# Mutating a helical minibinder against a bacterial GST C-terminal domain protein

The target is a bacterial GST C-terminal domain-containing protein: MERYHLQEWLNFITAELHKQFSPLFQSTTPAEYKETLKEKIGQRFDWVGHQLKGKDYLMGSTFTVADAYLFTMLTWTKHVGIDLARWPVLTAYQARVAARPKVREAMIAEGLIKQSDRVTA

The starting design is a 76-residue minibinder: SSSSDSDERLELFAEVAELFAEIIQDIENGNLEAAEESIKEIASRMSDEDDPEIKKMLKAMIALLKEIIEERRRRR

Folding the sequences together gives this model.
Amino acid sequence: MERYHLQEWLNFITAELHKQFSPLFQSTTPAEYKETLKEKIGQRFDWVGHQLKGKDYLMGSTFTVADAYLFTMLTWTKHVGIDLARWPVLTAYQARVAARPKVREAMIAEGLIKQSDRVTA
Amino acid sequence: SSSSDSDERLELFAEVAELFAEIIQDIENGNLEAAEESIKEIASRMSDEDDPEIKKMLKAMIALLKEIIEERRRRR
């Protein structure tokens, strides 16, 4: 049962998020079409936010590959002109995934937790 | 003086997106060694990146995928 639900999440993220994001990364995509894609992604974010209410992760309390995939899609929003703050549940979810100990350990090992004050010349 | 730094960044995200999709598919198919090789490619692109916010994003993605691979190997 859980594998069946996981596969449904992976299929959804692939078809309804990732494939809709891909043309947003291309400058040659017509602006009207980009706006249509953003509207579709927004509707999918509405639905995902509702599914996440009362759950830490897509499958409940267990982090899975579906969450890694969704997290990636959410990190791309600011690079394609989608303001994730419009979906508070997803904003909180993104922060929750980013706060996982394995992510923090990787950041510390690379020296990335410390804020950079570097000035470019 | 027109710069296209935003075009390079979009191209990076498109390339990383393709690698990420391959990694997910490999993990689901049990091809964990292939997934790890693709993670190394993302790590190589991260080491070339100067923007600390993009490096944080890529490092988080890598850490999450490695965590999942570790769990899959423990279940064997």
């Amino acid at each position: 049962m859980e594998r069946y639900h996981l596969q449904e999440w992976l299929n959804f993220i692939t078809a309804e998020l990732h494939k809709q994001f891909s043309p947003l990364f291309q400058s040659t995509t017509p602006a009207e079409y980009k706006e249509t894609l953003k509207e579709k992604i927004g509707q999918r974010f509405d639905w995902v936010g509702h599914q996440l209410k009362g759950k830490d992760y897509l499958m409940g309390s267990t982090f899975t590959v579906a969450d890694a995939y969704l997290f990636t899609m959410l990190t791309w929003t600011k690079h394609v002109g989608i303001d994730l703050a419009r979906w508070p549940v997803l904003t909180a979810y993104q922060a929750r995934v980013a706060a996982r100990p394995k992510v923090r350990e990787a950041m510390i090992a690379e020296g990335l937790i410390k804020q950079s004050d570097r000035v470019t010349a | 003086s027109s710069s296209s730094d935003s075009d390079e960044r979009l191209e990076l995200f498109a390339e990383v997106a393709e690698l990420f999709a391959e990694i997910i598919q490999d993990i689901e198919n049990g091809n964990l060694e292939a997934a790890e090789e693709s993670i190394k490619e993302i790590a190589s692109r991260m080491s070339d990146e100067d923007d600390p916010e993009i490096k944080k994003m890529l490092k988080a993605m890598i850490a999450l995928l490695k965590e999942i691979i570790e769990e899959r190997r423990r279940r064997r």

The site is mostly helical. The binder's first helix runs past target Phe25, Trp76 and His18 toward Tyr69 and Val65. Its third helix covers a hydrophobic patch formed by target Phe63, Phe71, Val97 and Val103, with the charged Arg100, Lys102 and Glu110 nearby.

Nothing here is measured: the structures are computed, and each mutation's effect is inferred from the modelled interface. Every mutant is made from the best design so far and compared with it.

## 1. Lys59Gln

Binder Lys59, in helix 3, lies against target Ala106, Met107, Glu110 and Leu112, and forms a salt bridge with Glu110. The mutant is expected to be a stronger binder, and Gln59 is carried forward.

Glutamine keeps the same neighbours without the salt bridge. A neutral side chain may sit more comfortably among these largely nonpolar residues, since partly burying a charge can cost more than an ion pair returns.

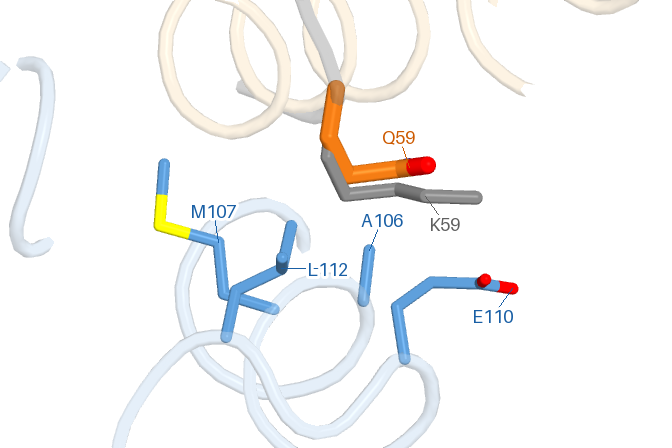
Lys59Gln beside target Ala106, Met107, Glu110 and Leu112, with the old side chain gray, the new one orange and the target's residues blue. Only one of the repeated predictions is pictured each time, with dashes for its possible hydrogen bonds; a bond that most other predictions lack is treated as absent in the text.

## 2. Ala17Pro

Ala17 sits in binder helix 1, touching target His18 and Trp76. With proline here, the design is predicted to bind far worse, so alanine stays.

The binder can no longer be placed reliably on the target. Proline lacks the amide hydrogen needed for a helical hydrogen bond, and it probably distorts a helix that supplies much of the interface.

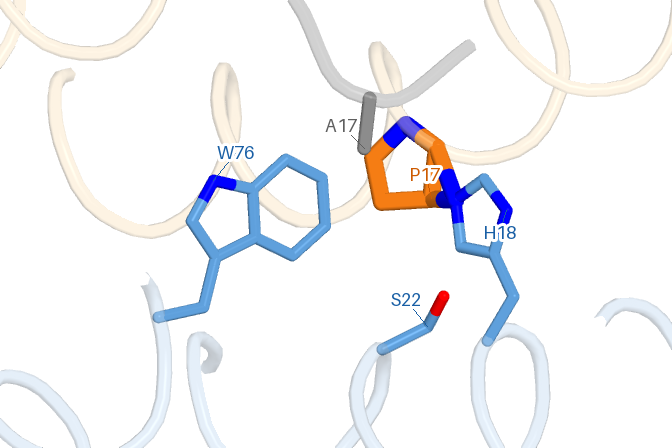
Ala17Pro with target His18, Ser22 and Trp76.

## 3. Leu10Ile/Met57Asn

Binder Leu10, in helix 1, rests on target Phe25, while Met57, in helix 3, meets target Thr75. Predicted binding is about the same, and neither mutation is kept.

Both new residues retain their partners, although binder Ala14 loses touch with Phe25. These positions seem tolerant, but opposing effects could cancel in a double mutant.

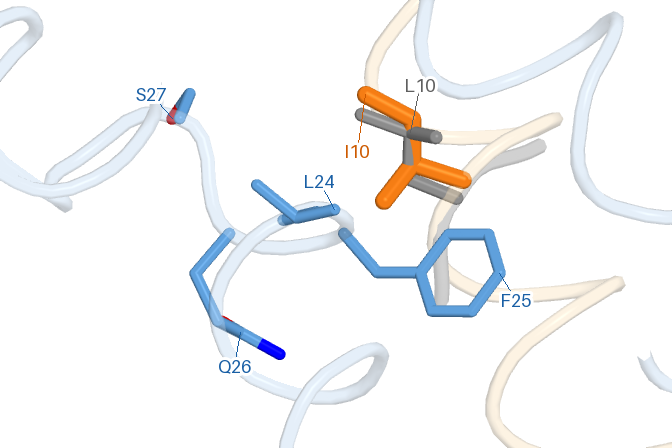
Leu10Ile with target Leu24, Phe25, Gln26 and Ser27.

## 4. Glu28Gln/Glu70Pro

Glu28, in binder helix 1, contacts target Leu10 and Val65. Glu70, in helix 3, makes a salt bridge with target Lys102. This pair is expected to give a much weaker binder and is dropped.

Gln28 hydrogen-bonds to target Gln7 and still touches target Leu10, but leaves Val65. Pro70 has no consistent partner, while binder Ile68 picks up target Thr64. A lost salt bridge and a proline in a helix are plausible causes, though the mutation at 28 may share the blame.

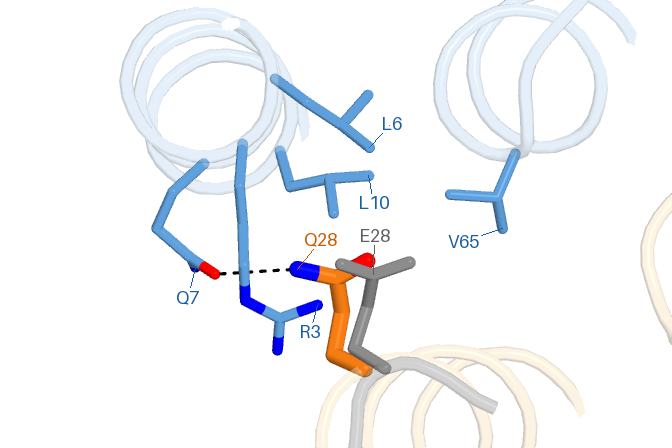
Glu28Gln with target Arg3, Leu6, Gln7, Leu10 and Val65.

## 5. Glu67Phe

In helix 3, binder Glu67 forms a salt bridge with target Arg100 and lies alongside Lys102. Phenylalanine is predicted to make binding far worse, and the glutamate is retained.

No dependable bound arrangement emerges. The likely problem is that a bulky, uncharged ring replaces an acid well matched to this positively charged corner of the target.

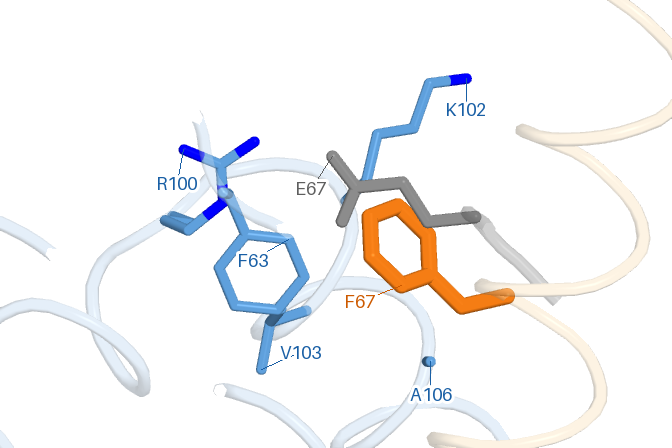
Glu67Phe with target Phe63, Arg100, Lys102, Val103 and Ala106.

## 6. Asp7Glu

Binder Asp7, early in helix 1, hydrogen-bonds to Ser27 in a target loop. Lengthening it leaves predicted binding essentially unchanged, so Asp7 remains.

Glu7 only grazes Ser27, and binder Ile24 loses its contact with target Leu10. The hydrogen bond probably contributes little, as is common at an interface's edge, where water competes for both partners.

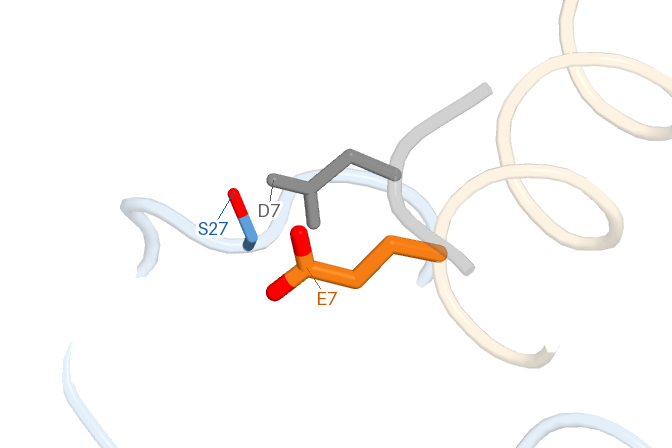
Asp7Glu next to target Ser27.

## 7. Leu64Trp

Leu64, in binder helix 3, nestles among target Phe63, Ala68, Phe71, Val97 and Val103. The tryptophan mutant is expected to be a far weaker binder and is discarded.

The prediction fails to settle on a convincing complex. Leucine appears to fill this hydrophobic pocket already, leaving too little room for a rigid indole ring.

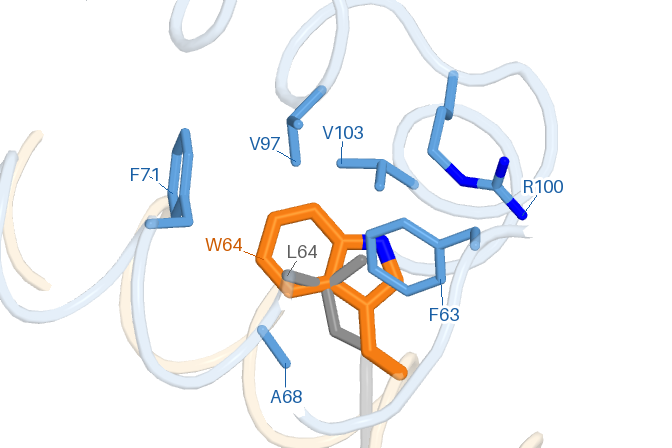
Leu64Trp among target Phe63, Ala68, Phe71, Val97, Arg100 and Val103.

## 8. Glu28Leu

Binder Glu28, against target Leu10 and Val65, now changes on its own. The design is predicted to bind worse, and Glu28 stays.

Leu28 reaches target Leu10 but not Val65, just as Gln28 did. Both replacements also remove the negative charge, so either that charge or the fit against Val65 may matter. Nonpolar neighbours do not guarantee that a nonpolar residue will help.

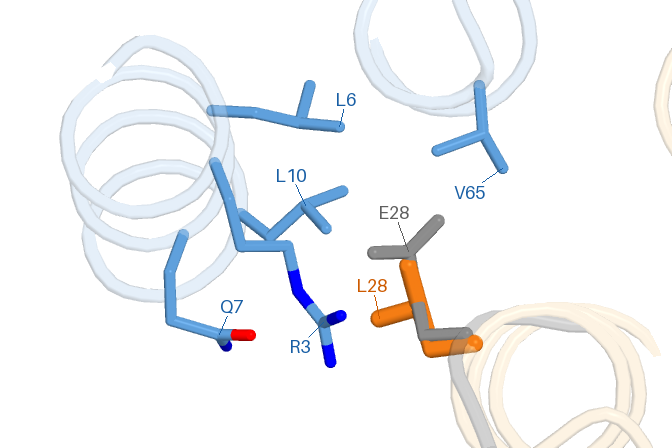
Glu28Leu with target Arg3, Leu6, Gln7, Leu10 and Val65.

## 9. Phe20Val/Met61Asn

Binder Phe20, in helix 1, covers target Ala68, Tyr69 and Thr72. Met61 touches the same threonine from helix 3. Together the mutations are expected to make a stronger binder, and both join Gln59 in the best design so far.

Val20 contacts only Thr72, and Asn61 hydrogen-bonds to it. Binder Ala21 now reaches target Tyr69, while binder Glu28 loses target Leu10 and binder Leu64 loses target Ala68. Smaller side chains may let the helices settle differently while giving the threonine a polar partner. Neither mutation is tested alone, so the credit belongs to the pair.

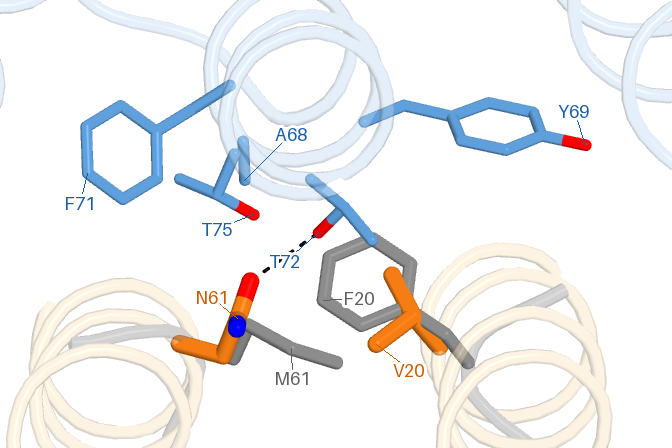
Phe20Val/Met61Asn with target Ala68, Tyr69, Phe71, Thr72 and Thr75.

## 10. Leu64Gln

Binder Leu64 now sits against target Phe63, Phe71, Val97 and Val103. Glutamine is predicted to bind worse, so leucine keeps its place.

Gln64 stays in the pocket but loses Val97, and its amide is probably poorly satisfied among nonpolar side chains. Taken with the tryptophan mutant, this suggests that the pocket selects for both moderate size and hydrophobicity.

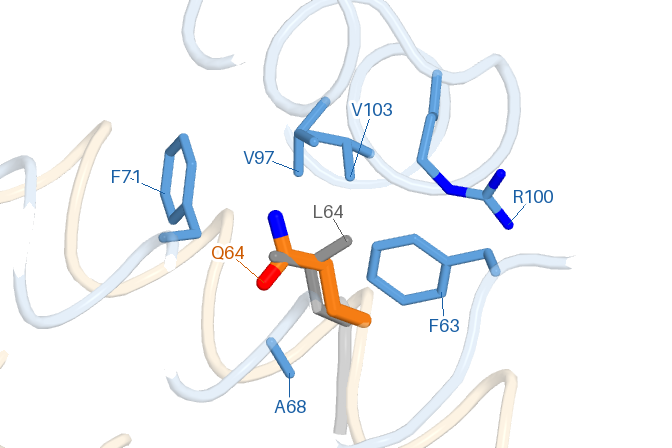
Leu64Gln among target Phe63, Ala68, Phe71, Val97, Arg100 and Val103.

## 11. Glu18Asn

Glu18, in binder helix 1, hydrogen-bonds to target His18. The mutant is expected to bind about as well as its parent and is not adopted.

Asn18 also hydrogen-bonds to the histidine. Evidently the prediction does not depend on a negative charge here, and a shorter, neutral polar group can stand in.

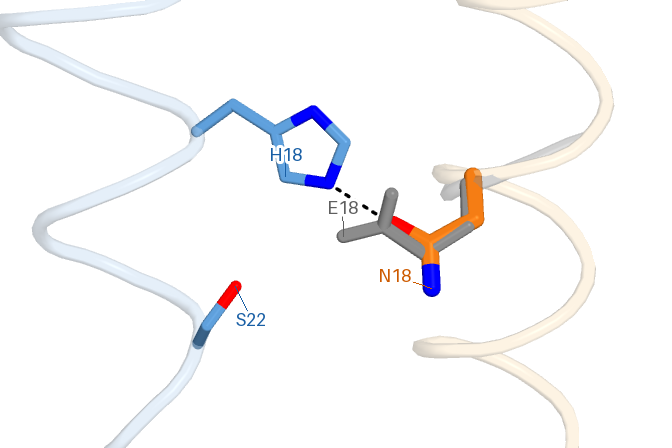
Glu18Asn with target His18 and Ser22.

## 12. Ala17Gly

In the best design so far, binder Ala17 contacts just target His18. Removing its methyl group gives a design predicted to bind better, and Gly17 is carried forward.

Gly17 only brushes target His18 and Trp76, and binder Glu18 loses its hydrogen bond to His18. The contacts do not explain the gain. Glycine usually destabilizes helices, but space may be tight here, which would also fit the poor result with proline.

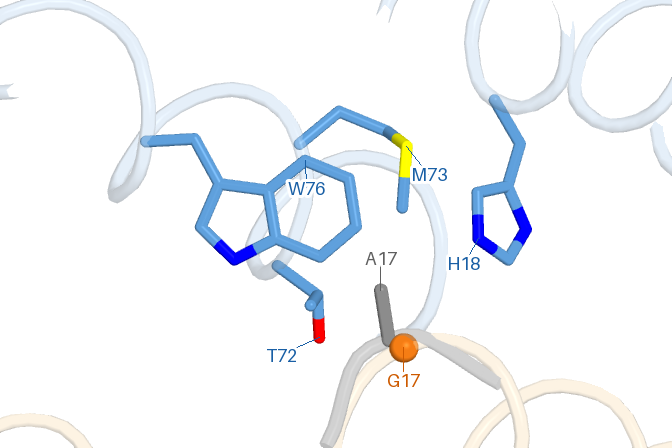
Ala17Gly with target His18, Thr72, Met73 and Trp76.

## 13. Lys56Trp

Binder Lys56, in helix 3, lies along target Met107 and Leu112. Tryptophan makes no appreciable difference to predicted binding, so Lys56 stays.

The ring keeps Met107 and trades Leu112 for target Phe71 and Ala98. There seems to be room for bulk here, unlike at position 64, but the new contacts may merely offset the lost one.

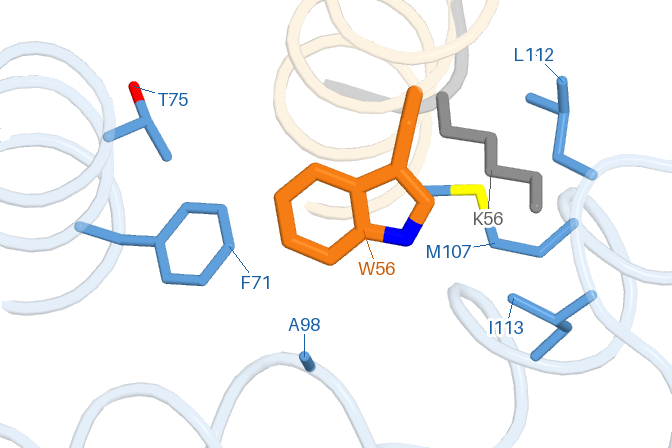
Lys56Trp with target Phe71, Thr75, Ala98, Met107, Leu112 and Ile113.

## 14. Leu10Asn

Binder Leu10 still rests on target Phe25 in a loosely leucine-sized contact from helix 1. With asparagine, expected binding is much the same, and the mutation is set aside.

Asn10 also lies against the ring. Since isoleucine keeps this contact too, the position probably makes few demands on shape or polarity.

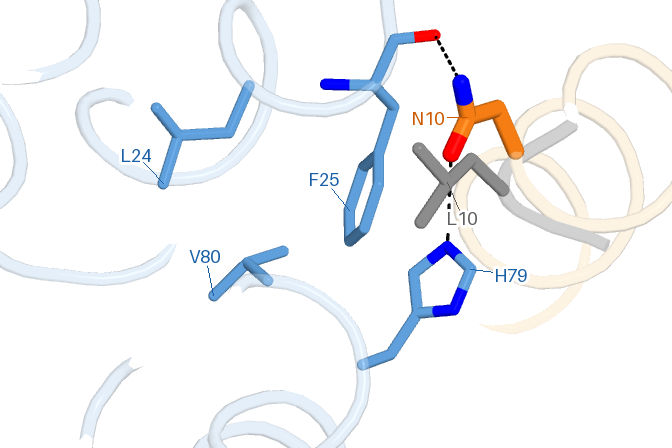
Leu10Asn with target Leu24, Phe25, His79 and Val80.

## 15. Ile24Val

Ile24, in binder helix 1, touches target Leu10, Val65 and Tyr69. The valine mutant is predicted to be neither stronger nor weaker, and isoleucine remains.

Val24 keeps the same partners. Elsewhere, binder Val20 gains target Tyr69, Glu28 regains target Leu10, and Glu67 meets target Phe63. Small adjustments may compensate for the missing carbon, but the extra contacts bring no net predicted benefit.

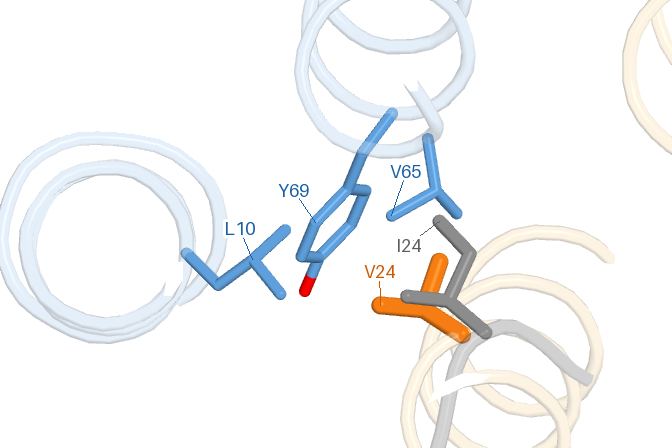
Ile24Val with target Leu10, Val65 and Tyr69.

## 16. Glu67Arg

Binder Glu67 still pairs with target Arg100 and flanks Lys102. Reversing its charge is expected to give a weaker binder, so Glu67 is kept.

Arg67 lies against Lys102, bringing positive charges together. The salt bridge to Arg100 disappears, as does the one between binder Glu70 and Lys102. Together with the phenylalanine result, this points to a preference for an acid here.

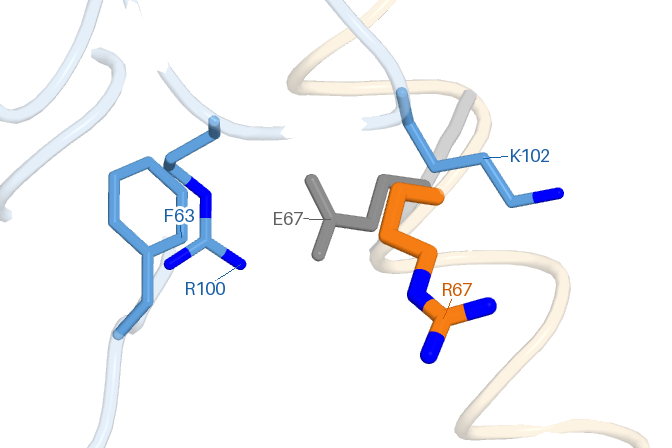
Glu67Arg with target Phe63, Arg100 and Lys102.

## The resulting design and what the target wants

The best design overall carries Ala17Gly/Phe20Val/Lys59Gln/Met61Asn: SSSSDSDERLELFAEVGELVAEIIQDIENGNLEAAEESIKEIASRMSDEDDPEIKKMLQANIALLKEIIEERRRRR

It is predicted to bind far better than the starting design, and its interface is modelled with confidence.

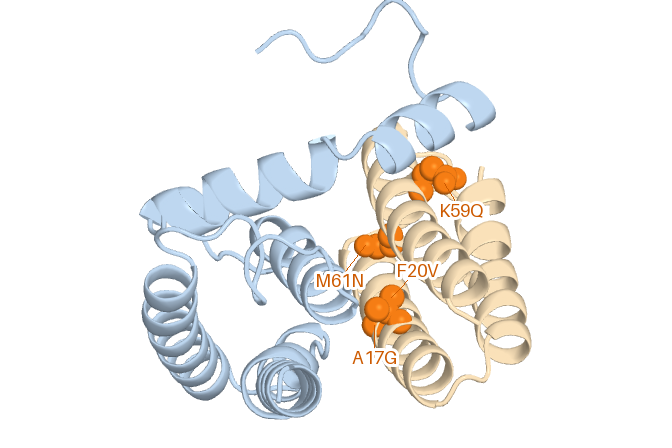
The whole final complex, with the target pale blue, the binder pale orange and the side chains that differ from the start as orange spheres.

On binder helix 3, the predictions favor a medium-sized hydrophobic residue at 64, with leucine in the pocket formed by target Phe63, Phe71, Val97 and Val103. They favor an acid at 67 facing target Arg100, and neutral glutamine over lysine at 59. Glu70 pairs with target Lys102, although its contribution is never isolated.

On helix 1, they favor glycine at 17 and glutamate over leucine at 28. Val20 is favored in combination with Asn61, which hydrogen-bonds to target Thr72 from helix 3. Isoleucine or valine at 24 suits the surface around target Val65 and Tyr69. Binder Phe13 contacts target Phe25, Trp76 and His79 in both the starting and final designs, but is untested. Binder positions 7, 10, 18 and 56 tolerate the substitutions tried.

The predictions argue against proline in the contacting helices, a bulky or polar residue at 64, and an aromatic or positive one at 67. The gains come from smaller or uncharged side chains, so fit appears to matter more here than added bulk.